The target is the hydrogenase assembly protein HupF from Pseudomonadota, possibly a single domain of it, and the starting design is a 92-residue minibinder. All structures here are generated by a model, and all binding effects are predicted by scoring those interfaces rather than measured.

Target sequence: MCLAIPARVIELTPPEMAVVDIGGVRRPVNISMVDAELGDYLIVHVGFAISKIDPQSARESYESFLEVAEAMGDAELKATIEQAMAGMEG

Starting design: MRIFRSPSGAEAFRRFQRRNIFDILEDVNKAFRRLKKKGSDDKREAYEEFWSSLRDDFKTVFPDLDSPTIDDLFYNADDFDAFERLLRRLRQ

A model of the two together, with the target as the first chain:
């Protein structure tokens, strides 16, 4: 899958790992390519964080993914993205 | 037979994938430039699984692109300028 959905760092697990969250879906991620901190938004591909983005950019990305999820008719992806966006406000 | 319906969600998804993969490749290029500046030895080999998966995703998005050219780039991507040149060709 070539989509890199923004994920929020919820735990740092040294030496070069973190746990990220996307709408309740939690994954271990290698952060050796970026300087990640708790609460950062990361672009993740194949288990590696390749970029750090600011929260406004993450929101814009989520909005784009919502449009795609609706076009695909993928209700589970849509719900996941909506939960991720709701978490940004809290 | 005449199909007058507009593109499906699958077609919209494929178009989005093509745009998204360029953003991914640009970010990867920047990430590895940062790793090189840190003097990180063996970083290419430590990321072999990542590069293999990225190459396969790239071939899926661009099925018409010559596989030997893609394979050479992703195996020899020590030269990040060559990587950027490929990206520019694909955007044309």
């Amino acid at each position: 899958m070539c989509l890199a959905i923004p994920a929020r760092v919820i735990e740092l697990t040294p030496p070069e790992m973190a746990v990220v969250d996307i709408g309740g879906v939690r994954r271990p991620v290698n952060i050796s390519m970026v300087d990640a901190e708790l609460g950062d938004y990361l672009i993740v591909h194949v288990g590696f964080a390749i970029s750090k983005i600011d929260p406004q950019s993450a929101r814009e990305s989520y909005e784009s993914f919502l449009e795609v999820a609706e076009a695909m008719g993928d209700a589970e992806l849509k719900a996941t993205i909506e939960q991720a966006m709701a978490g940004m406000e809290g | 037979m005449r199909i007058f319906r507009s593109p499906s969600g699958a077609e919209a998804f494929r178009r989005f994938q093509r745009r998204n993969i360029f953003d991914i490749l640009e970010d990867v290029n920047k990430a590895f430039r940062r790793l090189k500046k840190k003097g990180s030895d063996d970083k290419r080999e430590a990321y072999e699984e990542f590069w293999s998966s990225l190459r396969d995703d790239f071939k899926t998005v661009f099925p018409d692109l010559d596989s030997p050219t893609i394979d050479d780039l992703f195996y020899n991507a020590d030269d990040f300028d060559a990587f950027e040149r490929l990206l520019r060709r694909l955007r044309q």

The binder sits on HupF through two helices. On the first, Phe13 and Phe16 lie between the target's N-terminal loop (Met1, Leu3) and a target helix bearing Ser64, Phe65, Val68 and Met72. Further along, binder Ile24, Asp27 and Val28 gather around target Ile50, on a strand, and binder Ala31, Phe32 and Leu35 surround target Met33, in a loop. On the second helix, Tyr47 and Phe50 cover target Met33 and Phe48, while Asp57 hydrogen-bonds to target His45.

Each step mutates the binder and is compared with the baseline, the best design up to that point.

## Step 1: Q17L and S53N

Gln17, on the first helix, grazes target Cys2 and Leu3, and Ser53, on the second, rests against target Val46. With leucine and asparagine in their places, the design scores far below the baseline and is discarded. It has no reliable pose from which to read new contacts. Leucine gives up hydrogen bonding beside the target's N-terminal loop and asparagine needs more room than serine, so either could be responsible.

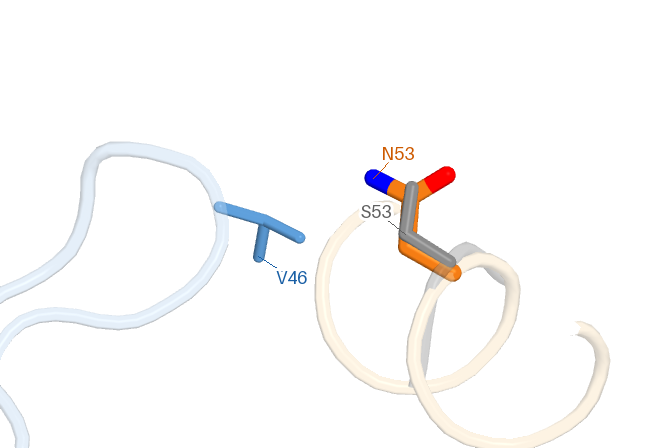
S53N beside target Val46, with the variant laid onto the baseline's pose, the old side chain in gray, the new one in orange and the target residue in blue. Here and below, any dashes link polar atoms that lie close in one sampled model; a bond that most other predictions lack is treated as absent in the text.

## Step 2: D27L and D57G

Asp27 lies against target Ile50 and Ser51, while Asp57 touches target Cys2 and hydrogen-bonds to target His45. Replacing both gives a variant that scores far below the baseline, which stays unchanged. The model cannot place it with confidence. Glycine has no side chain to offer the histidine and tends to loosen a helix, and leucine is a poor partner for a serine hydroxyl; both may contribute.

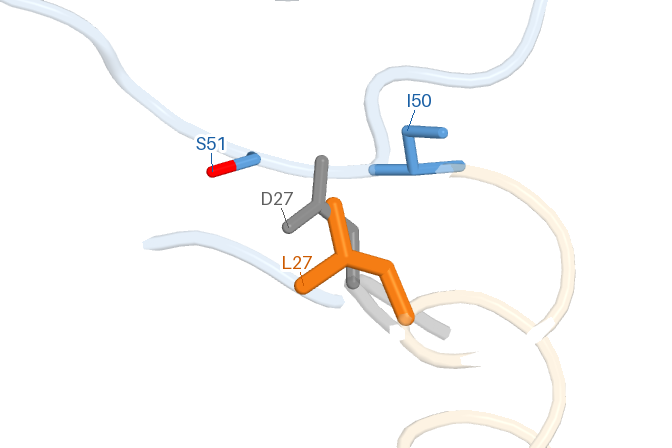
D27L next to target Ile50 and Ser51.

## Step 3: M1S, A12K and F13L

Binder Met1 makes no lasting contact, Ala12 brushes target Ala71, and Phe13 packs against target Met1, Leu3, Val68 and Met72. The triple mutant scores above the baseline and replaces it. Ser1 stays off the interface, Lys12 only skims target Ala71, and Leu13 keeps target Met1 and Met72 while releasing the other two. A smaller hydrophobic side chain may fit more comfortably against the target helix, although the three mutations cannot be credited separately.

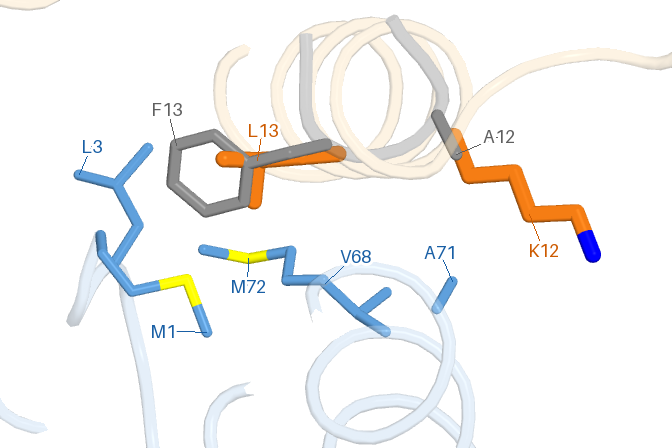
F13L and A12K with target Met1, Leu3, Val68, Ala71 and Met72.

## Step 4: L13M and A31M

Methionine replaces two residues of the first helix: Leu13, which contacts target Met1 and Met72, and Ala31, which contacts target Met33. The result scores far below the baseline and is dropped. No dependable binding mode emerges. Methionine is more flexible than leucine and much longer than alanine, but the loss cannot be traced to one site.

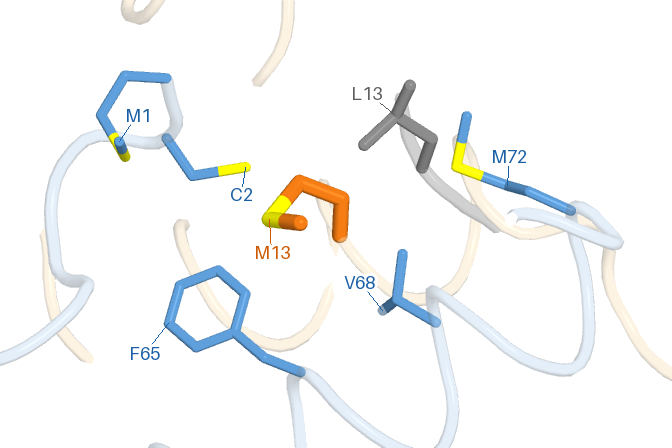
L13M among target Met1, Cys2, Phe65, Val68 and Met72.

## Step 5: F16M and L54F

Phe16 sits on the target helix at Ser64, Phe65 and Val68, and Leu54, on the binder's second helix, has only a glancing contact with target His45. This pair scores far below the baseline, so neither mutation is kept. The placement of the variant is uncertain. A ring at 54 could crowd the histidine or the binder's own core, and a flexible chain at 16 could hold the target helix less firmly.

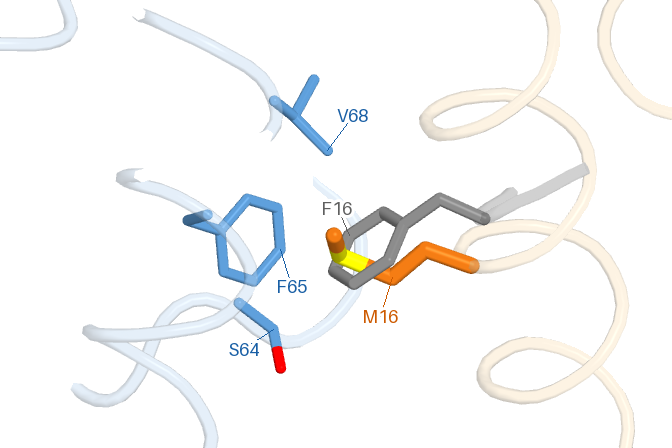
F16M facing target Ser64, Phe65 and Val68.

## Step 6: F16L and V61I

Phe16, still against target Ser64, Phe65 and Val68, now becomes leucine, and Val61, which has no steady partner on the target, becomes isoleucine. Together they score above the baseline, and both are carried forward.

Leu16 keeps the same partners, and Ile61 reaches target Met1 and Leu3. Binder Gln17 and Asn20 gain hydrogen bonds to the backbone of target Met1 and Leu3, respectively, and Asn20 also meets target Ala4. Binder Leu13 loses target Met1, and a salt bridge from binder Lys38 to target Asp35 disappears. The pair appears to seat the target's N-terminal loop better, with side-chain amides satisfying its backbone.

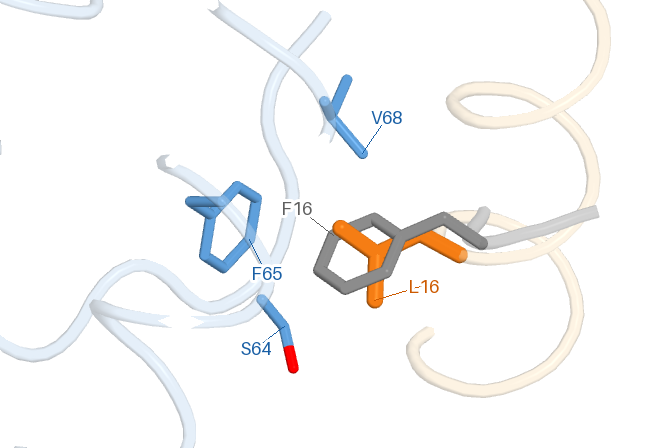
F16L against target Ser64, Phe65 and Val68.

## Step 7: R2F and A31L

Arg2 lies in a binder loop with no persistent target contact, and Ala31 touches target Met33. With phenylalanine and leucine installed, the design scores far below the baseline and is set aside. Phe2 remains off the target. Leu31 contacts both target Met33 and Ile50, but binder Asp27 loses target Ile50 and binder Ile61 loses target Leu3. The added bulk may shift the binder in this particular background, though these modest changes do not explain so large a drop.

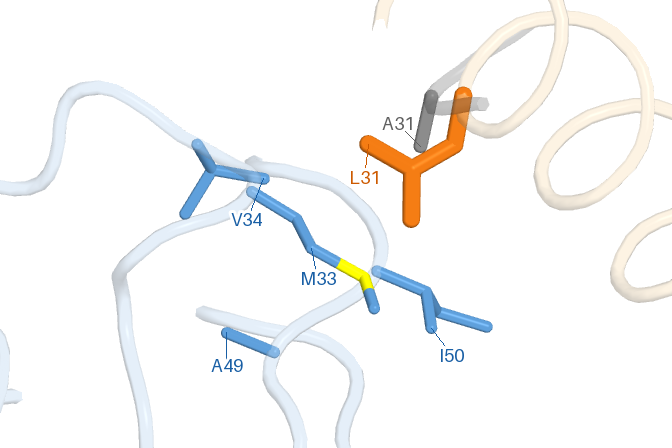
A31L near target Met33, Val34, Ala49 and Ile50.

## Step 8: R19K, N20S and V28E

All three positions are on the first helix. Arg19 grazes target Ser64, Asn20 bonds to the backbone of target Leu3 and rests on target Ala4, and Val28 packs against target Ile50. The variant scores far below the baseline and is not retained. Its pose is too uncertain to interpret. Serine may be too short to reach the backbone, and glutamate would put a charge against a nonpolar side chain.

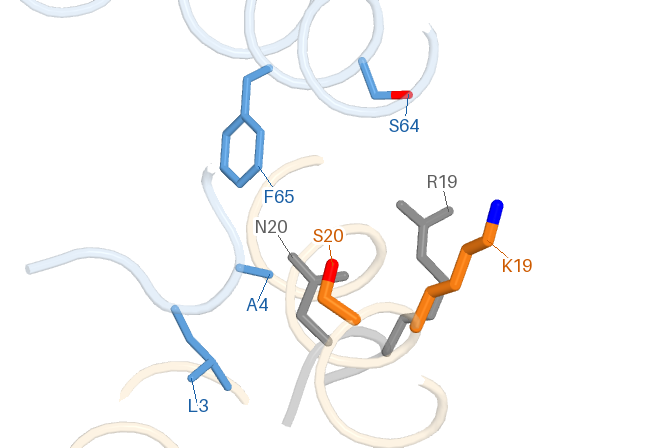
N20S and R19K with target Leu3, Ala4, Ser64 and Phe65.

## Step 9: I24Q and Y47M

Ile24 contacts target Ala4 and Ile50, and Tyr47 hydrogen-bonds to target Ser32 while covering target Met33 and Phe48. The baseline holds, as the double mutant scores far below it. The model finds no convincing arrangement for the complex. Glutamine brings a polar amide into a largely hydrophobic patch, a plausible cost, but the effect of Met47 cannot be separated from it.

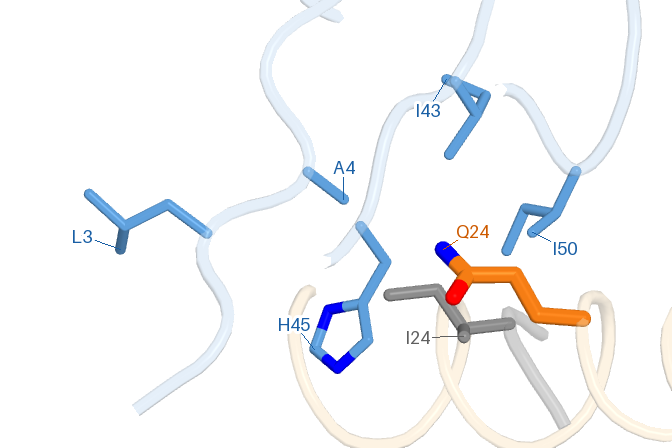
I24Q amid target Leu3, Ala4, Ile43, His45 and Ile50.

## Step 10: L16H, R34Y and F50M

Leu16 lies on target Ser64, Phe65 and Val68, and Arg34 hydrogen-bonds to the backbone of target Met33. Binder Phe50 spans target Met33, His45, Val46, Phe48 and Ile50. Changing all three yields a design that scores far below the baseline and is discarded, with no trustworthy pose. Histidine is probably too polar for the face of the target helix, although tyrosine may also forfeit the backbone bond and methionine may fit its site poorly.

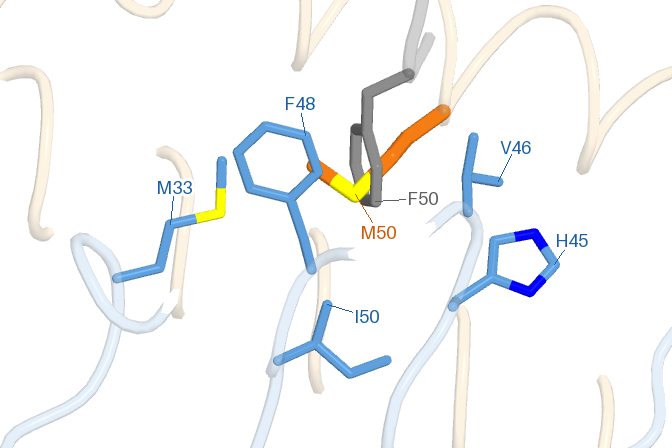
F50M surrounded by target Met33, His45, Val46, Phe48 and Ile50.

## Step 11: I24L and F50V

Ile24, on target Ala4 and Ile50, changes to its isomer leucine. Phe50, spread across target Met33, His45, Val46, Phe48 and Ile50, shrinks to valine. The design scores above the baseline and takes its place.

Leu24 now contacts target Leu3, His45 and Ile50, while Val50 retains only target Val46 and Phe48. Binder Leu35 meets target Met33, binder Ala46 meets target Phe48, and binder Ser53 trades its contact with target Val46 for a hydrogen bond to His45. Binder Asp27 and Ile61 ease away from target Ile50 and Leu3, respectively. Removing the ring may let neighboring residues settle onto the target strands, with Leu24 covering part of the vacated surface.

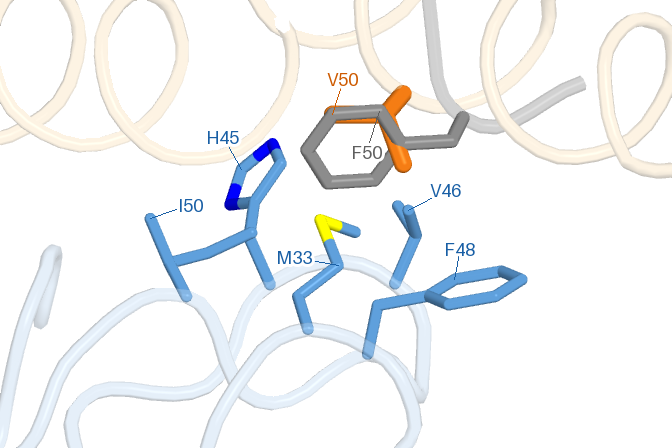
F50V with target Met33, His45, Val46, Phe48 and Ile50.

## Step 12: I21L, F32Y and A46Q

In the baseline, binder Ile21 touches target Leu3, Phe32 touches target Met33, and Ala46 touches target Phe48. The three mutations together score far below it and are left behind. Leu21 keeps its partner, and Gln46 keeps target Phe48 while adding a hydrogen bond to target Ser32, but Tyr32 no longer holds target Met33. The tyrosine hydroxyl may be unwelcome in that nonpolar spot. Whatever the cause, the new hydrogen bond does not compensate.

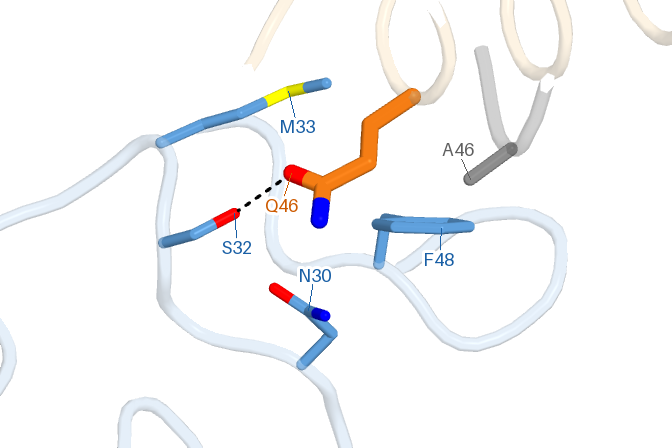
A46Q near target Asn30, Ser32, Met33 and Phe48.

## Step 13: R19H and I61F

Arg19 and Ile61 make only light contact, with target Ser64 and Leu3, respectively. Histidine and phenylalanine at these positions score far below the baseline, and neither is adopted. Phe61 packs against target Leu3, His19 has no stable partner, and a salt bridge that the baseline makes between binder Lys12 and target Glu67 is lost. The ring may be too bulky beside the target's N-terminal loop, but the contacts leave the size of the loss unexplained.

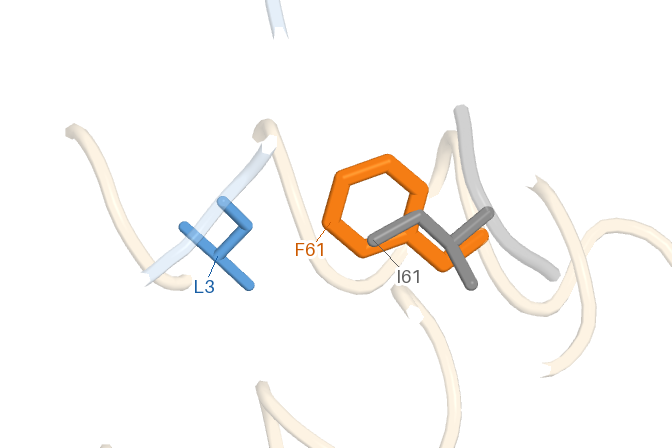
I61F beside target Leu3.

## Step 14: Y47V and V50I

Both residues are on the second helix, where Tyr47 now contacts only target Met33, and Val50 contacts target Val46 and Phe48. This variant scores above the baseline and succeeds it. Val47 makes no steady contact, and Ile50 of the binder rests on target Phe48 alone. The contacts do not account for the gain. The tyrosine is evidently dispensable here, and the two aliphatic side chains may simply pack the binder's helices together better.

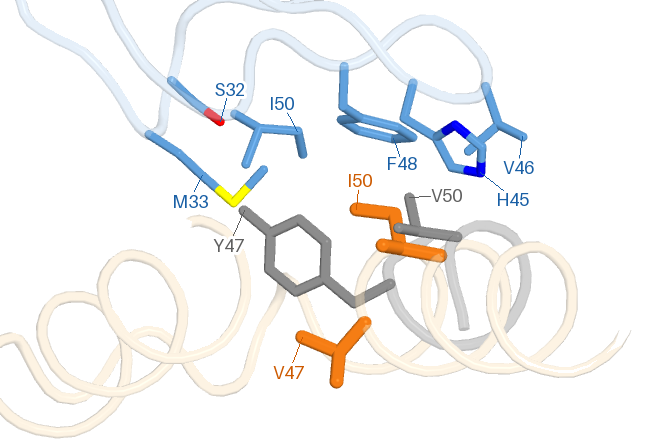
V50I and Y47V with target Ser32, Met33, His45, Val46, Phe48 and Ile50.

## Step 15: L24Q and I61L

Leu24 bridges target Leu3, His45 and Ile50, and Ile61 brushes target Leu3. The mutant scores below the baseline, which is retained. Gln24 hydrogen-bonds to target His45 and keeps target Ile50, and Leu61 contacts target Met1. Binder Asp27, Ile50 and Ser53 gain packing on target Ile50, Met33 and His45, respectively. However, binder Gln17 loses its backbone bond to target Met1, Asn20 leaves target Ala4, and Ile21 leaves target Leu3. The looser hold on the N-terminal loop probably outweighs the gains.

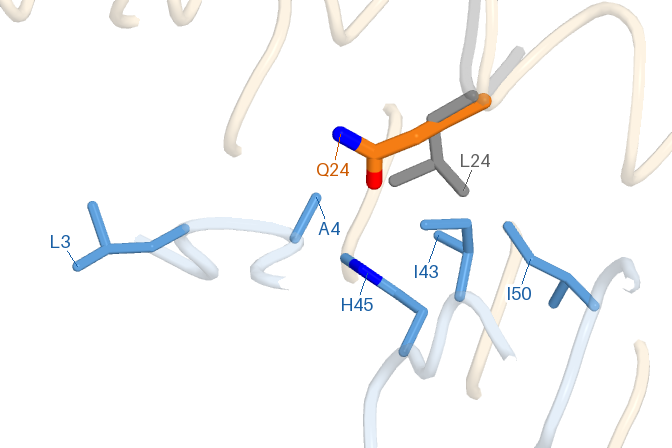
L24Q among target Leu3, Ala4, Ile43, His45 and Ile50.

## Step 16: R2F, A31L and A46M

The mutations of step 7 return, joined by A46M. Arg2 is off the interface, Ala31 now just skims target Ile50, and Ala46 rests on target Phe48. The design scores about level with the baseline and does not replace it.

Phe2 again makes no contact, Leu31 covers target Met33 and Ile50, and Met46 covers target Met33 and Phe48. Binder Arg19 gains a hydrogen bond to target Ser64. Binder Lys43 exchanges a salt bridge with target Glu16 for packing on target Ser32 and Met33, and binder Phe32 loses Met33. Gains and losses appear to cancel. The contrast with step 7 could reflect Met46 or the room opened by smaller residues at 47 and 50.

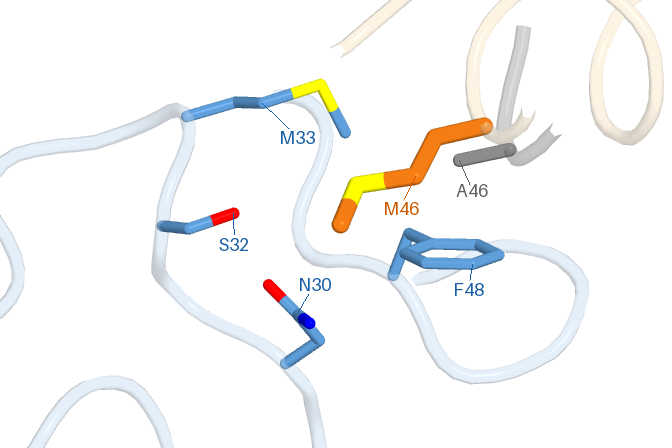
A46M near target Asn30, Ser32, Met33 and Phe48.

## The final design

The best design is that of step 14, which scores far above the start and has a confidently predicted interface. It carries M1S, A12K, F13L, F16L, I24L, Y47V, F50I and V61I.

Final sequence: SRIFRSPSGAEKLRRLQRRNIFDLLEDVNKAFRRLKKKGSDDKREAVEEIWSSLRDDFKTIFPDLDSPTIDDLFYNADDFDAFERLLRRLRQ

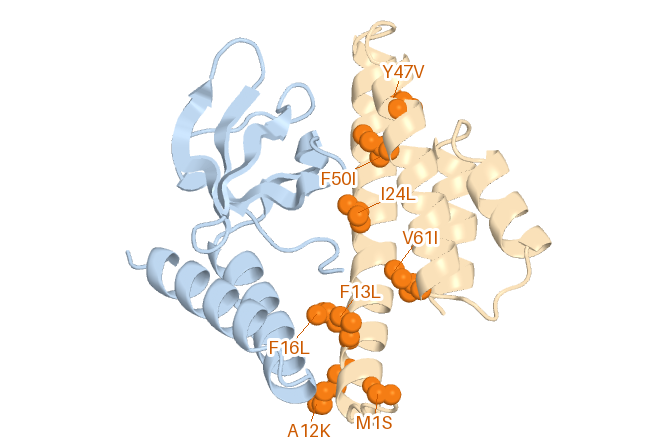
The whole final complex, with the target in pale blue, the binder in pale orange and the side chains that differ from the start as orange spheres.

## What HupF wants from a binder

The predictions favor medium-sized, branched hydrophobic side chains at the main packing sites. Binder Leu13 and Leu16 cover the target helix around Phe65, Val68 and Met72. Binder Leu24 links target Leu3, His45 and Ile50, with Ile21 and Val28 on either side. Binder Ala46 and Ile50 meet target Phe48, and binder Phe32 and Leu35 hold target Met33.

Polar groups are favored where they have a specific partner. Binder Gln17 and Asn20 bond to the backbone of the target's N-terminal loop, Ser53 and Asp57 to target His45, and Asp27 to target Ser51, while Lys43 pairs with target Glu16.

The predictions disfavor variants that put polar or charged residues at binder positions 16, 24 or 28, methionine at 13, 16, 31 or 50, or phenylalanine at 54 or 61, as well as those that replace the polar residues above. Because mutations always come in groups, these are tendencies and not isolated effects. Extra contacts alone do not assure better predicted binding, and three of the four accepted steps replace a phenylalanine with something smaller, while the fourth does the same for a tyrosine.